The starting design is a nanobody lying across a mostly helical face of its target, a glutathione S-transferase UstS-like C-terminal domain-containing protein from Clonostachys. Nothing here is measured in a lab: all structures and effects are computational predictions.

Target: MSTDNTITFFDIPTKEPKTCWSFNTWRDYKTEWVSSLRETLRRLTADTVQIEYPDLKPTFEPHLPPNEMAGGIYTAPTIRLPDGTYIMDSKHISALLEEKYPEPSIHLDPKLYARLIEQLKGGMGSLTTVYVTQVPARLLSQRSVEFFKKTREEMLGMALEEYAKSIPRDEAFAKAVPYLRKITEMLQEKEGPFFKGEQVSYTDFVWAGVLLFFKVQGDETFEDFMESTGDRTVHEKFLEALSPWTKRHD

Starting nanobody: EVQLVESGGGLVQPGGSLRLSCAASGRTFGIGYMGWFRQAPGQEREFVALILAINGATDYSDSAKGRFTISRDNAKNTVYLQMNSLKPEDTGVYFCAADDLSFMFKTYWGQGTQVTVSS

Predicted structure:
């Protein structure tokens, strides 16, 4: 029975082709968890169940209370462990999986991680006006578009279209450049393709998730993002070296 | 929205101890780490300590190592900074910060709590 040794990931896909778009899912389950679980726990299988935003509540309500950390709604990703236990809340999922399945080690260096996050705050913060409307327009099925827009408009206190127009696209990328160039410098600090040189780590999965998030939004967006890094070749080699951990796109 | 509320600051003599608390509330599910920063008058805000959501790993500034301990209570969504062997140089406003890594990549800051180390 596949459920005897299966961890099930419930996540929201792109509309076509149906694949991962969220850097949270890339960071926490596509790049780290799927590959790590298979290598460390040969007897476990990781499956993805694709679910749309409106289906979150009816699917999870029989098994879980609402996610209080998300304001009392049902969220993705959510996992089901082999014993049938459901866990919602990305912070709990990541901590639980790290605790229960410590090998292979994610080799997390908290200082290096925090340095990357500081640059992502500046870079991604500058680009929010670019991708906030591209996600529902380009990536989500119609069933999920309304939910996405409603929740993000509540967070922003304004309409997504109005927010996106607040900063011209070229200006948003220009503001991101110094932060993305710092990330390029960080990758070059040690010999090897990864932030820790030859040793892959969770910090690499965080950055890969961001790169793939922009890649899925289309060639123009990805090209602009890669140019903003100051050296696209560094990041192309990075992604190529990470390909053993990023091959699963479902 | 994430709200951060610090407490535990005060006046203490050199060599003394204080324990700061930072309670996070609101939409906290995307927070990747929480940390403490401090700012003395006329100085830039400087890093003190952080703790990661994924596995509780910690990091400290050179001035905090060996004297300060950051910890967390996930059930209360609260982070603590135990400050021992306090020095006059530790005087300043201590800010809690949380980095939201979900979609908006936003940093949330508390309003700060004053720590004064003097005779």
């Amino acid at each position: 029975m596949s459920t005897d040794n299966t961890i099930t990931f419930f996540d929201i896909p792109t509309k076509e082709p149906k694949t991962c778009w969220s850097f949270n899912t890339w960071r926490d389950y596509k790049t780290e968890w799927v590959s790590s679980l298979r290598e460390t726990l040969r007897r476990l299988t990781a499956d993805t169940v694709q679910i749309e935003y409106p289906d979150l509540k009816p699917t999870f309500e029989p098994h879980l209370p609402p996610n209080e950390m998300a304001g009392g709604i049902y969220t993705a990703p959510t996992i089901r462990l082999p014993d049938g236990t459901y866990i919602m809340d990305s912070k709990h999922i990541s901590a639980l999986l790290e605790e229960k399945y410590p090998e292979p080690s994610i080799h997390l260096d908290p200082k290096l991680y925090a340095r990357l996050i500081e640059q992502l705050k500046g870079g991604m913060g500058s680009l929010t006006t670019v991708y906030v409307t591209q996600v529902p327009a380009r990536l989500l099925s119609q069933r999920s578009v309304e939910f996405f827009k409603k929740t993000r408009e509540e967070m922003l206190g304004m309409a997504l279209e109005e927010y996106a127009k607040s900063i011209p696209r070229d200006e948003a990328f220009a503001k991101a450049v110094p932060y993305l160039r710092k990330i390029t410098e960080m990758l070059q600090e040690k010999e090897g393709p990864f932030f820790k040189g030859e040793q892959v780590s969770y910090t690499d999965f965080v950055w890969a998730g961001v790169l793939l998030f922009f890649k899925v939004q289309g060639d123009e967006t990805f090209e602009d993002f890669m140019e903003s890094t100051g050296d696209r070749t560094v990041h192309e080699k990075f992604l190529e070296a990470l390909s053993p951990w990023t091959k699963r796109h479902d | 929205e994430v709200q951060l509320v610090e407490s535990g600051g005060g006046l203490v003599q050199p060599g003394g101890s204080l324990r700061l608390s930072c309670a996070a509330s609101g939409r906290t599910f995307g927070i990747g780490y929480m940390g403490w920063f401090r700012q003395a008058p006329g100085q830039e805000r400087e890093f003190v300590a952080l703790i990661l959501a994924i596995n509780g790993a910690t990091d400290y500034s050179d001035s905090a190592k060996g004297r300060f301990t950051i910890s967390r209570d996930n059930a209360k969504n609260t982070v603590y900074l135990q400050m021992n062997s306090l020095k006059p140089e530790d005087t300043g406003v201590y800010f809690c910060a949380a980095d939201d890594l979900s979609f908006m990549f936003k940093t949330y800051w508390g309003q700060g709590t004053q720590v004064t180390v003097s005779s």

Numbering runs sequentially along each chain, not by an antibody scheme. CDR1 follows the target's Met69 loop, CDR2 lies near its Leu108 and Pro110, and CDR3 reaches its Phe23, Lys121 and Met124. Each step alters one binder residue in the parent sequence, the best design so far.

## Step 1: position 29

Phe29 rests on target Met69 and Ala70, sharing a backbone hydrogen bond with Met69. What does Phe29 to Ser do?

Prediction: The substitution is expected to enhance affinity and is kept. Serine leaves Ala70 but retains both Met69 interactions, suggesting that the backbone matters more than the ring.

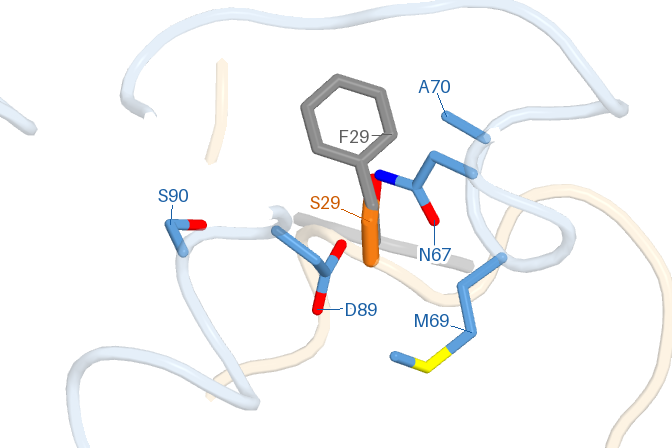
Phe29 to Ser near Met69 and Ala70, with the old side chain gray, the new one orange and target residues blue. Throughout, dashed lines are the polar contacts of just the one model drawn; the text counts only contacts that most of the models share.

## Step 2: position 59

Asp59 lies against target Lys111. How does Asp59 to Asn fare?

Prediction: Predicted binding is much weaker. No reliable pose emerges, so contacts cannot explain this, though losing a negative charge beside lysine may contribute.

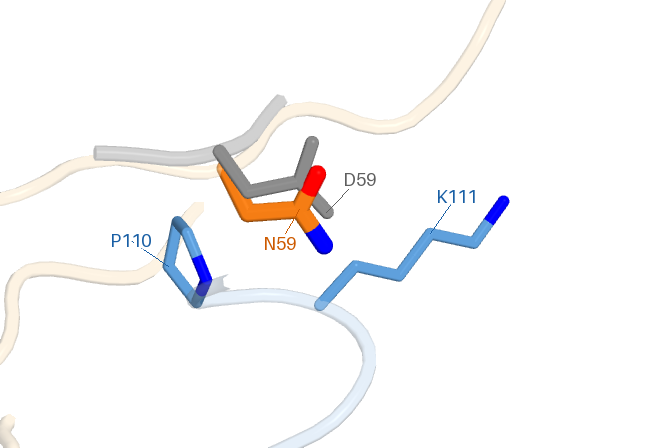
Asp59 to Asn near target Pro110 and Lys111.

## Step 3: position 29

Ser29 touches target Met69 and bonds to its backbone. What follows from Ser29 to Lys?

Prediction: This is expected to reduce affinity. Lysine adds contacts with target Ala70 and Thr75, and binder Leu101 gains a backbone hydrogen bond to target Arg27. Even so, a long side chain may fit this loop less comfortably.

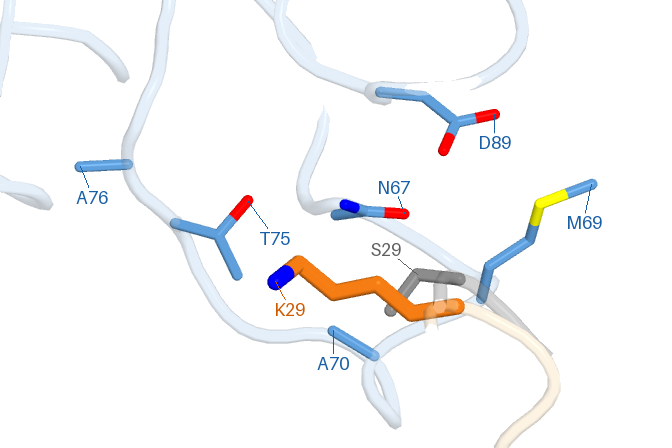
Ser29 to Lys near target Met69, Ala70 and Thr75.

## Step 4: position 58

Thr58 only grazes target Pro110. Does Thr58 to Ile matter?

Prediction: Modelled binding weakens. Isoleucine is equally peripheral, but binder Tyr33 loses contact with target Ile117, so the effect may be indirect.

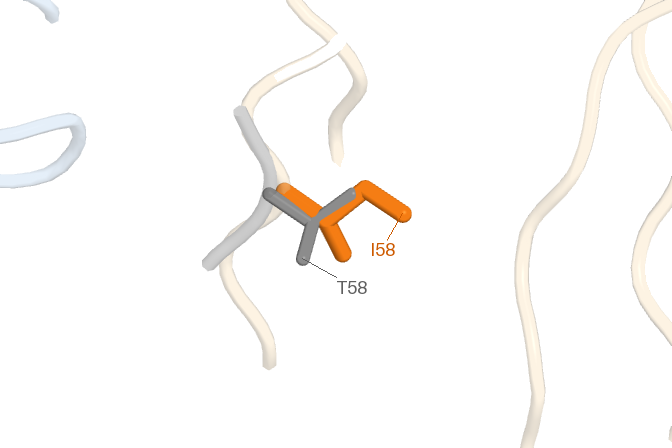
Thr58 to Ile, with no target residue close enough to draw.

## Step 5: position 59

Asp59 still sits against target Lys111. What about Asp59 to Gly?

Prediction: Predicted binding is weaker. Glycine merely brushes target Pro110, while Lys111 finds a salt bridge with binder Asp62 and a hydrogen bond with the backbone of binder Tyr60. These may partly offset the missing charge.

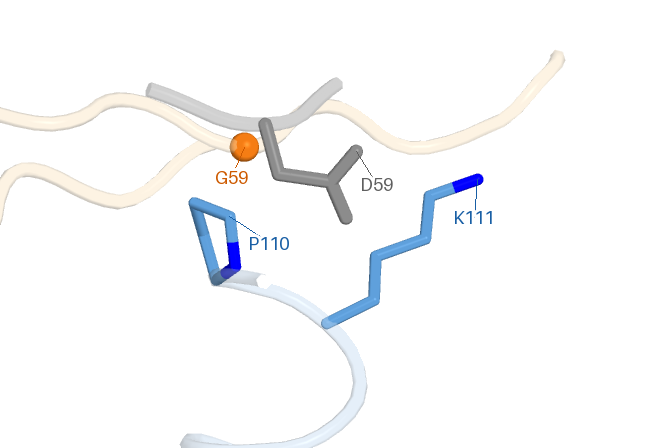
Asp59 to Gly near target Pro110 and Lys111.

## Step 6: position 102

Ser102 makes only glancing contact with target Phe23 and Asn24. What comes of Ser102 to Gly?

Prediction: Expected affinity is essentially unchanged, and serine stays. Glycine skims the same residues, so the hydroxyl seems to add little at this stage.

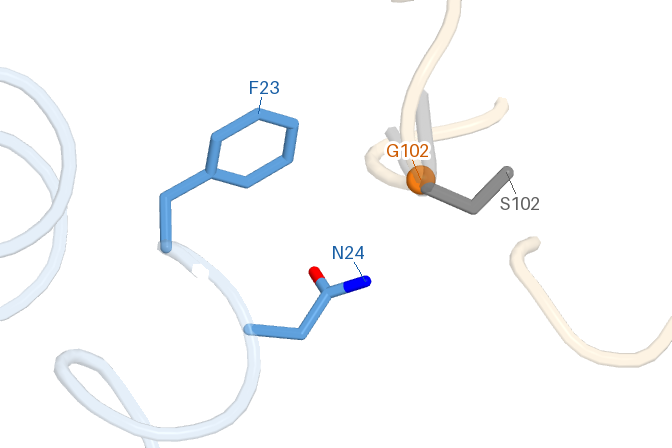
Ser102 to Gly near target Phe23 and Asn24.

## Step 7: position 29

Ser29 remains paired with target Met69. How does Ser29 to Tyr compare?

Prediction: Tyrosine is expected to reduce affinity. It reaches target Ala70, and both its backbone and that of binder Ile31 hydrogen-bond to target Lys91. Nevertheless, all three larger residues trail serine, suggesting a preference for small size.

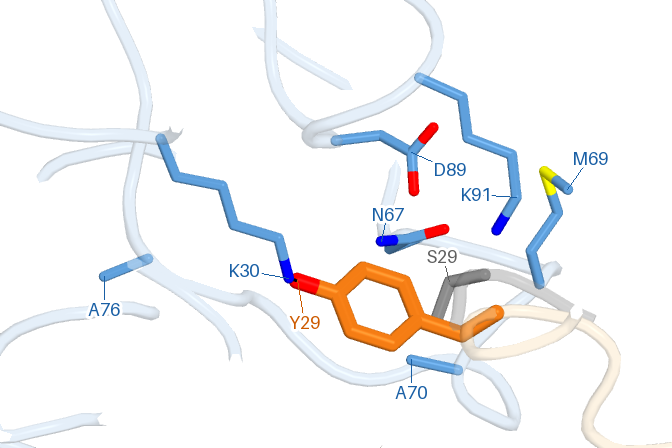
Ser29 to Tyr near target Met69, Ala70 and Lys91.

## Step 8: position 105

Phe105 nestles among target Phe23, Leu120, Lys121 and Met124. What is the effect of Phe105 to Trp?

Prediction: Predicted binding is stronger, and tryptophan joins the parent sequence. It contacts Phe23, Leu120 and Met124, and its broader ring probably covers this hydrophobic patch more fully.

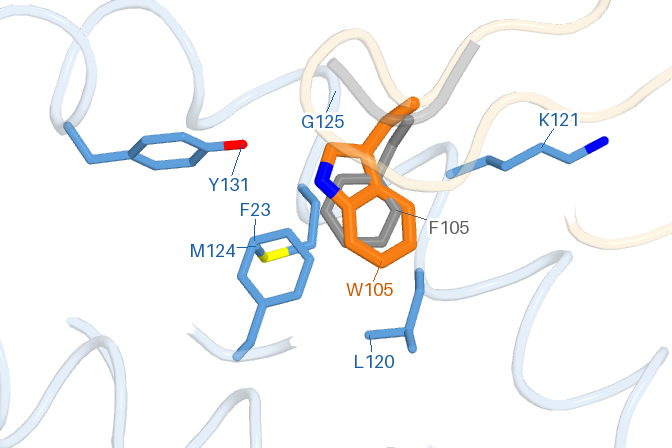
Phe105 to Trp near target Phe23, Leu120 and Met124.

## Step 9: position 107

Thr107 hydrogen-bonds to target Lys121. What happens with Thr107 to Asp?

Prediction: Expected affinity falls sharply. Aspartate forms a salt bridge with Lys121, but binder Asp99 loses its own, and binder Tyr33 leaves target Ile117. The new charge also sits near target Glu118, so it likely adds repulsion while merely replacing an existing bridge.

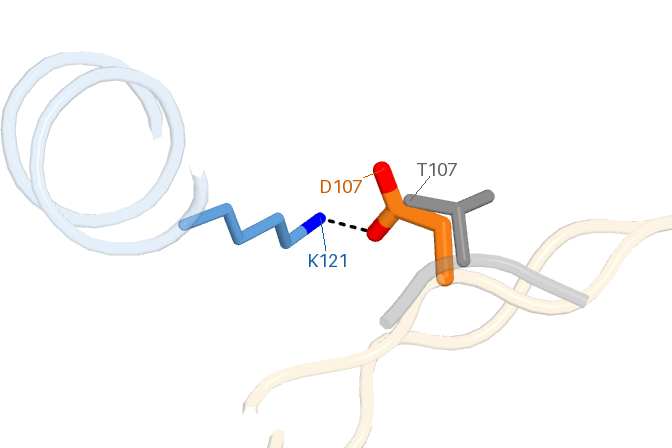
Thr107 to Asp beside target Lys121.

## Step 10: position 101

Leu101 leans on target Ile117. How does Leu101 to Thr turn out?

Prediction: Threonine is expected to enhance affinity and is carried forward. It keeps the Ile117 contact and hydrogen-bonds to target Lys91 and, through its backbone, target Arg27. A small polar residue apparently suits this mixed surface, although binder Phe103 loses contact with target Tyr131.

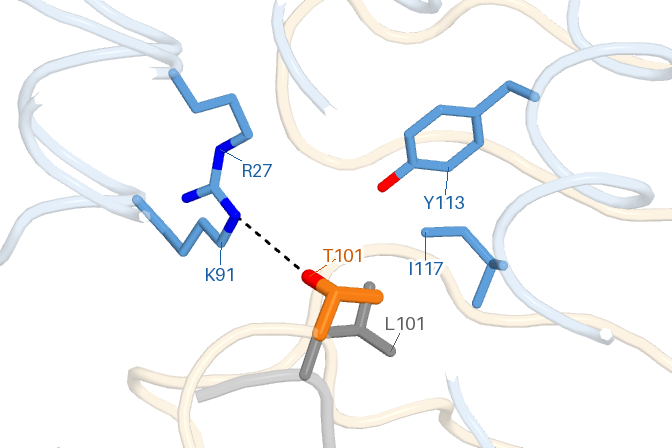
Leu101 to Thr near target Arg27, Lys91 and Ile117.

## Step 11: position 26

Gly26 sits at the fringe of target Glu68 and Met69. What does Gly26 to Tyr bring?

Prediction: Modelled binding becomes far weaker. Tyrosine adds no real contact. Binder Arg27 loses its hydrogen bond to target Ala70 and salt bridge to Glu154, and binder Ser29 no longer rests on Met69. Binder Phe103 gains contacts with target Tyr131 and Phe148, but CDR1 may need glycine's backbone freedom.

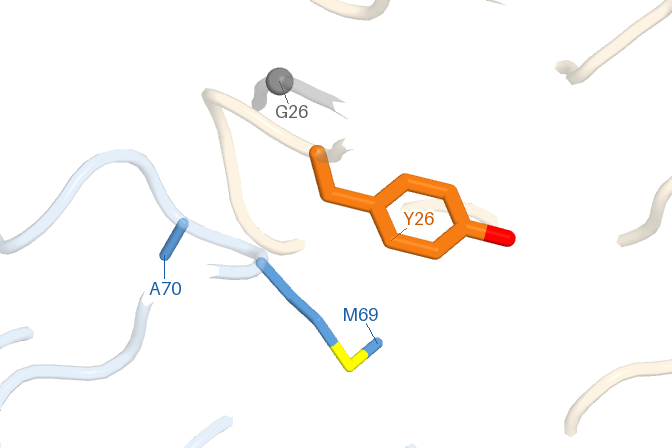
Gly26 to Tyr near target Met69 and Ala70.

## Step 12: position 52

Leu52 fits against target Leu108, Pro110 and Tyr113. What results from Leu52 to Phe?

Prediction: A large drop in affinity is expected. Phenylalanine keeps Leu108 and Tyr113 but loses Pro110, perhaps because a flat ring matches this surface less well than branched leucine.

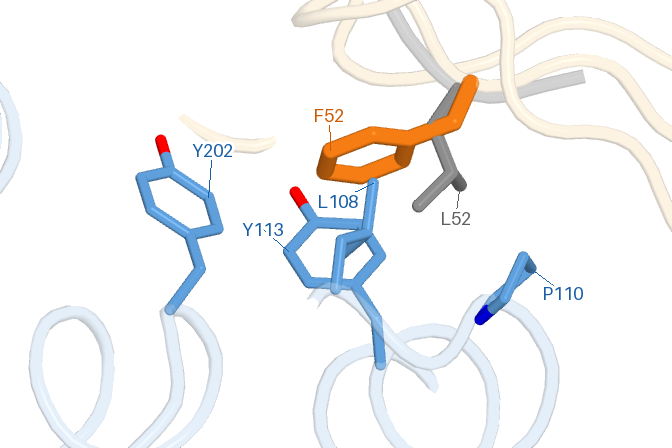
Leu52 to Phe near target Leu108, Pro110 and Tyr113.

## Step 13: position 102

Ser102 now hydrogen-bonds to target Asn24 through both backbone and side chain. How does Ser102 to Ile do?

Prediction: Predicted binding is much weaker. The nanobody adopts a different pose, with isoleucine against target Arg152, Met155 and Leu156. Since glycine was tolerated earlier, bulk is a likelier cause than the missing hydroxyl alone.

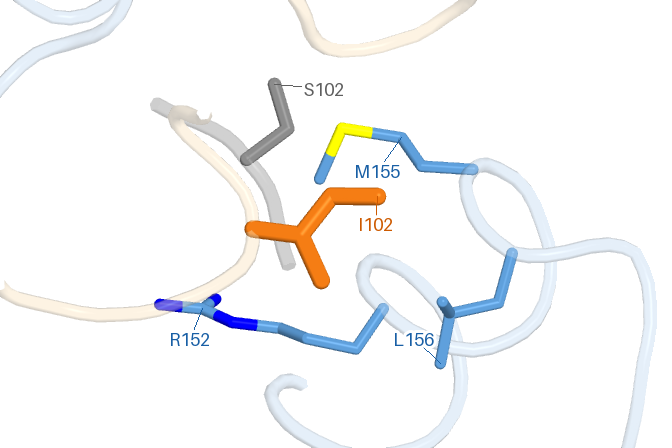
Ser102 to Ile near target Arg152, Met155 and Leu156, with the old binder laid onto the new pose.

## Step 14: position 55

Asn55 lightly brushes target Glu98, Ile106 and Leu108. Where does Asn55 to Arg lead?

Prediction: It is expected to reduce affinity greatly. Arginine touches Ile106 and forms a salt bridge with Glu98, and new hydrogen bonds appear elsewhere. However, binder Ile54 no longer rests on target Ser94, nor binder Arg27 on target Ala70, so accommodating arginine may unsettle the wider fit.

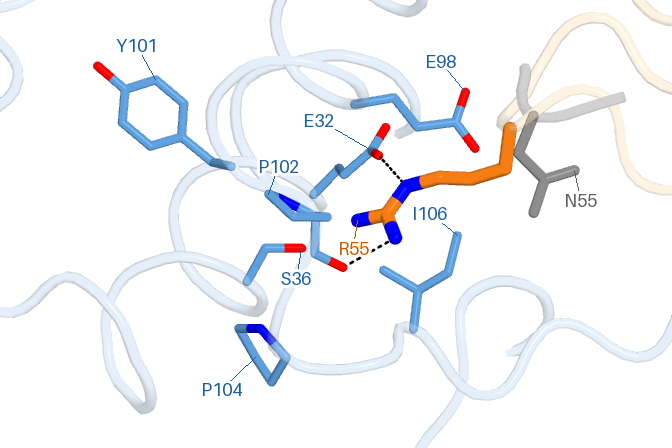
Asn55 to Arg near target Glu98 and Ile106.

## Step 15: position 105

Trp105 contacts target Phe23, Leu120, Lys121 and Met124. What does Trp105 to Phe do in the current parent sequence?

Prediction: Predicted binding is weaker. Phenylalanine touches the same four residues, so, as in step 8, ring size probably makes the difference.

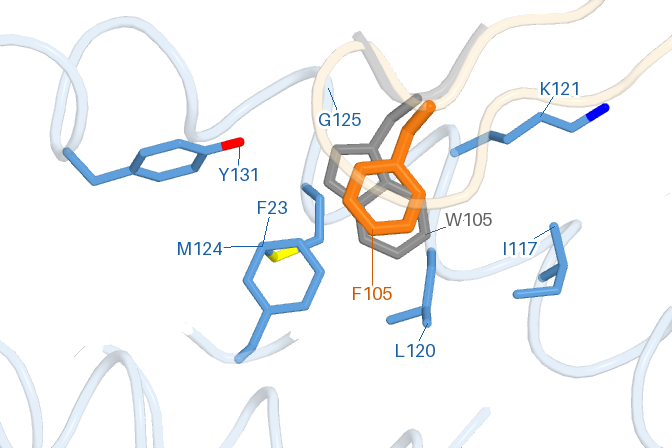
Trp105 to Phe near target Phe23, Leu120, Lys121 and Met124.

## What the target wants

The best design combines Phe29 to Ser, Leu101 to Thr and Phe105 to Trp. Its predicted binding is much stronger than the starting design's, with a confidently modelled interface.

Final nanobody: EVQLVESGGGLVQPGGSLRLSCAASGRTSGIGYMGWFRQAPGQEREFVALILAINGATDYSDSAKGRFTISRDNAKNTVYLQMNSLKPEDTGVYFCAADDTSFMWKTYWGQGTQVTVSS

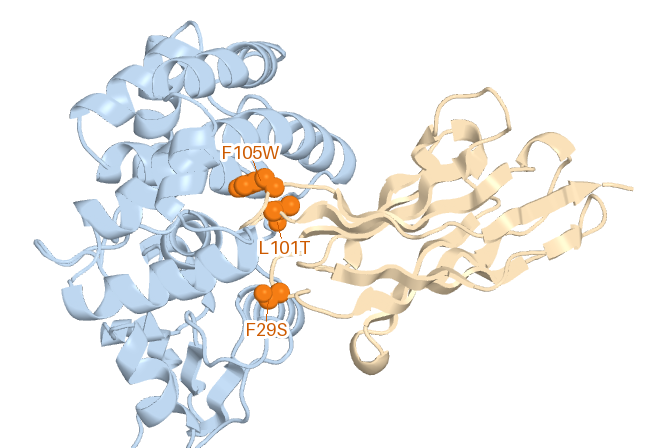
The final complex, with the target pale blue, the binder pale orange and the changed side chains as orange spheres.

In CDR1, the predictions favor Gly26 and a small Ser29, with the backbone paired to target Met69 and binder Arg27 reaching target Ala70 and Glu154. In CDR2, they favor branched Leu52 on the target's Leu108, Pro110 and Tyr113, along with Asn55, Thr58 and acidic Asp59.

In CDR3, they favor polar Thr101 between target Lys91 and Ile117, a small residue at 102, and broad, aromatic Trp105 on the patch around target Met124. Target Lys121 is best served by binder Asp99 and neutral Thr107.

The predictions argue against bulk at binder positions 26, 29, 52, 55 and 102, against removing the charge at 59, and against adding an acid at 107. A new salt bridge is no sure gain when existing contacts are lost along the way.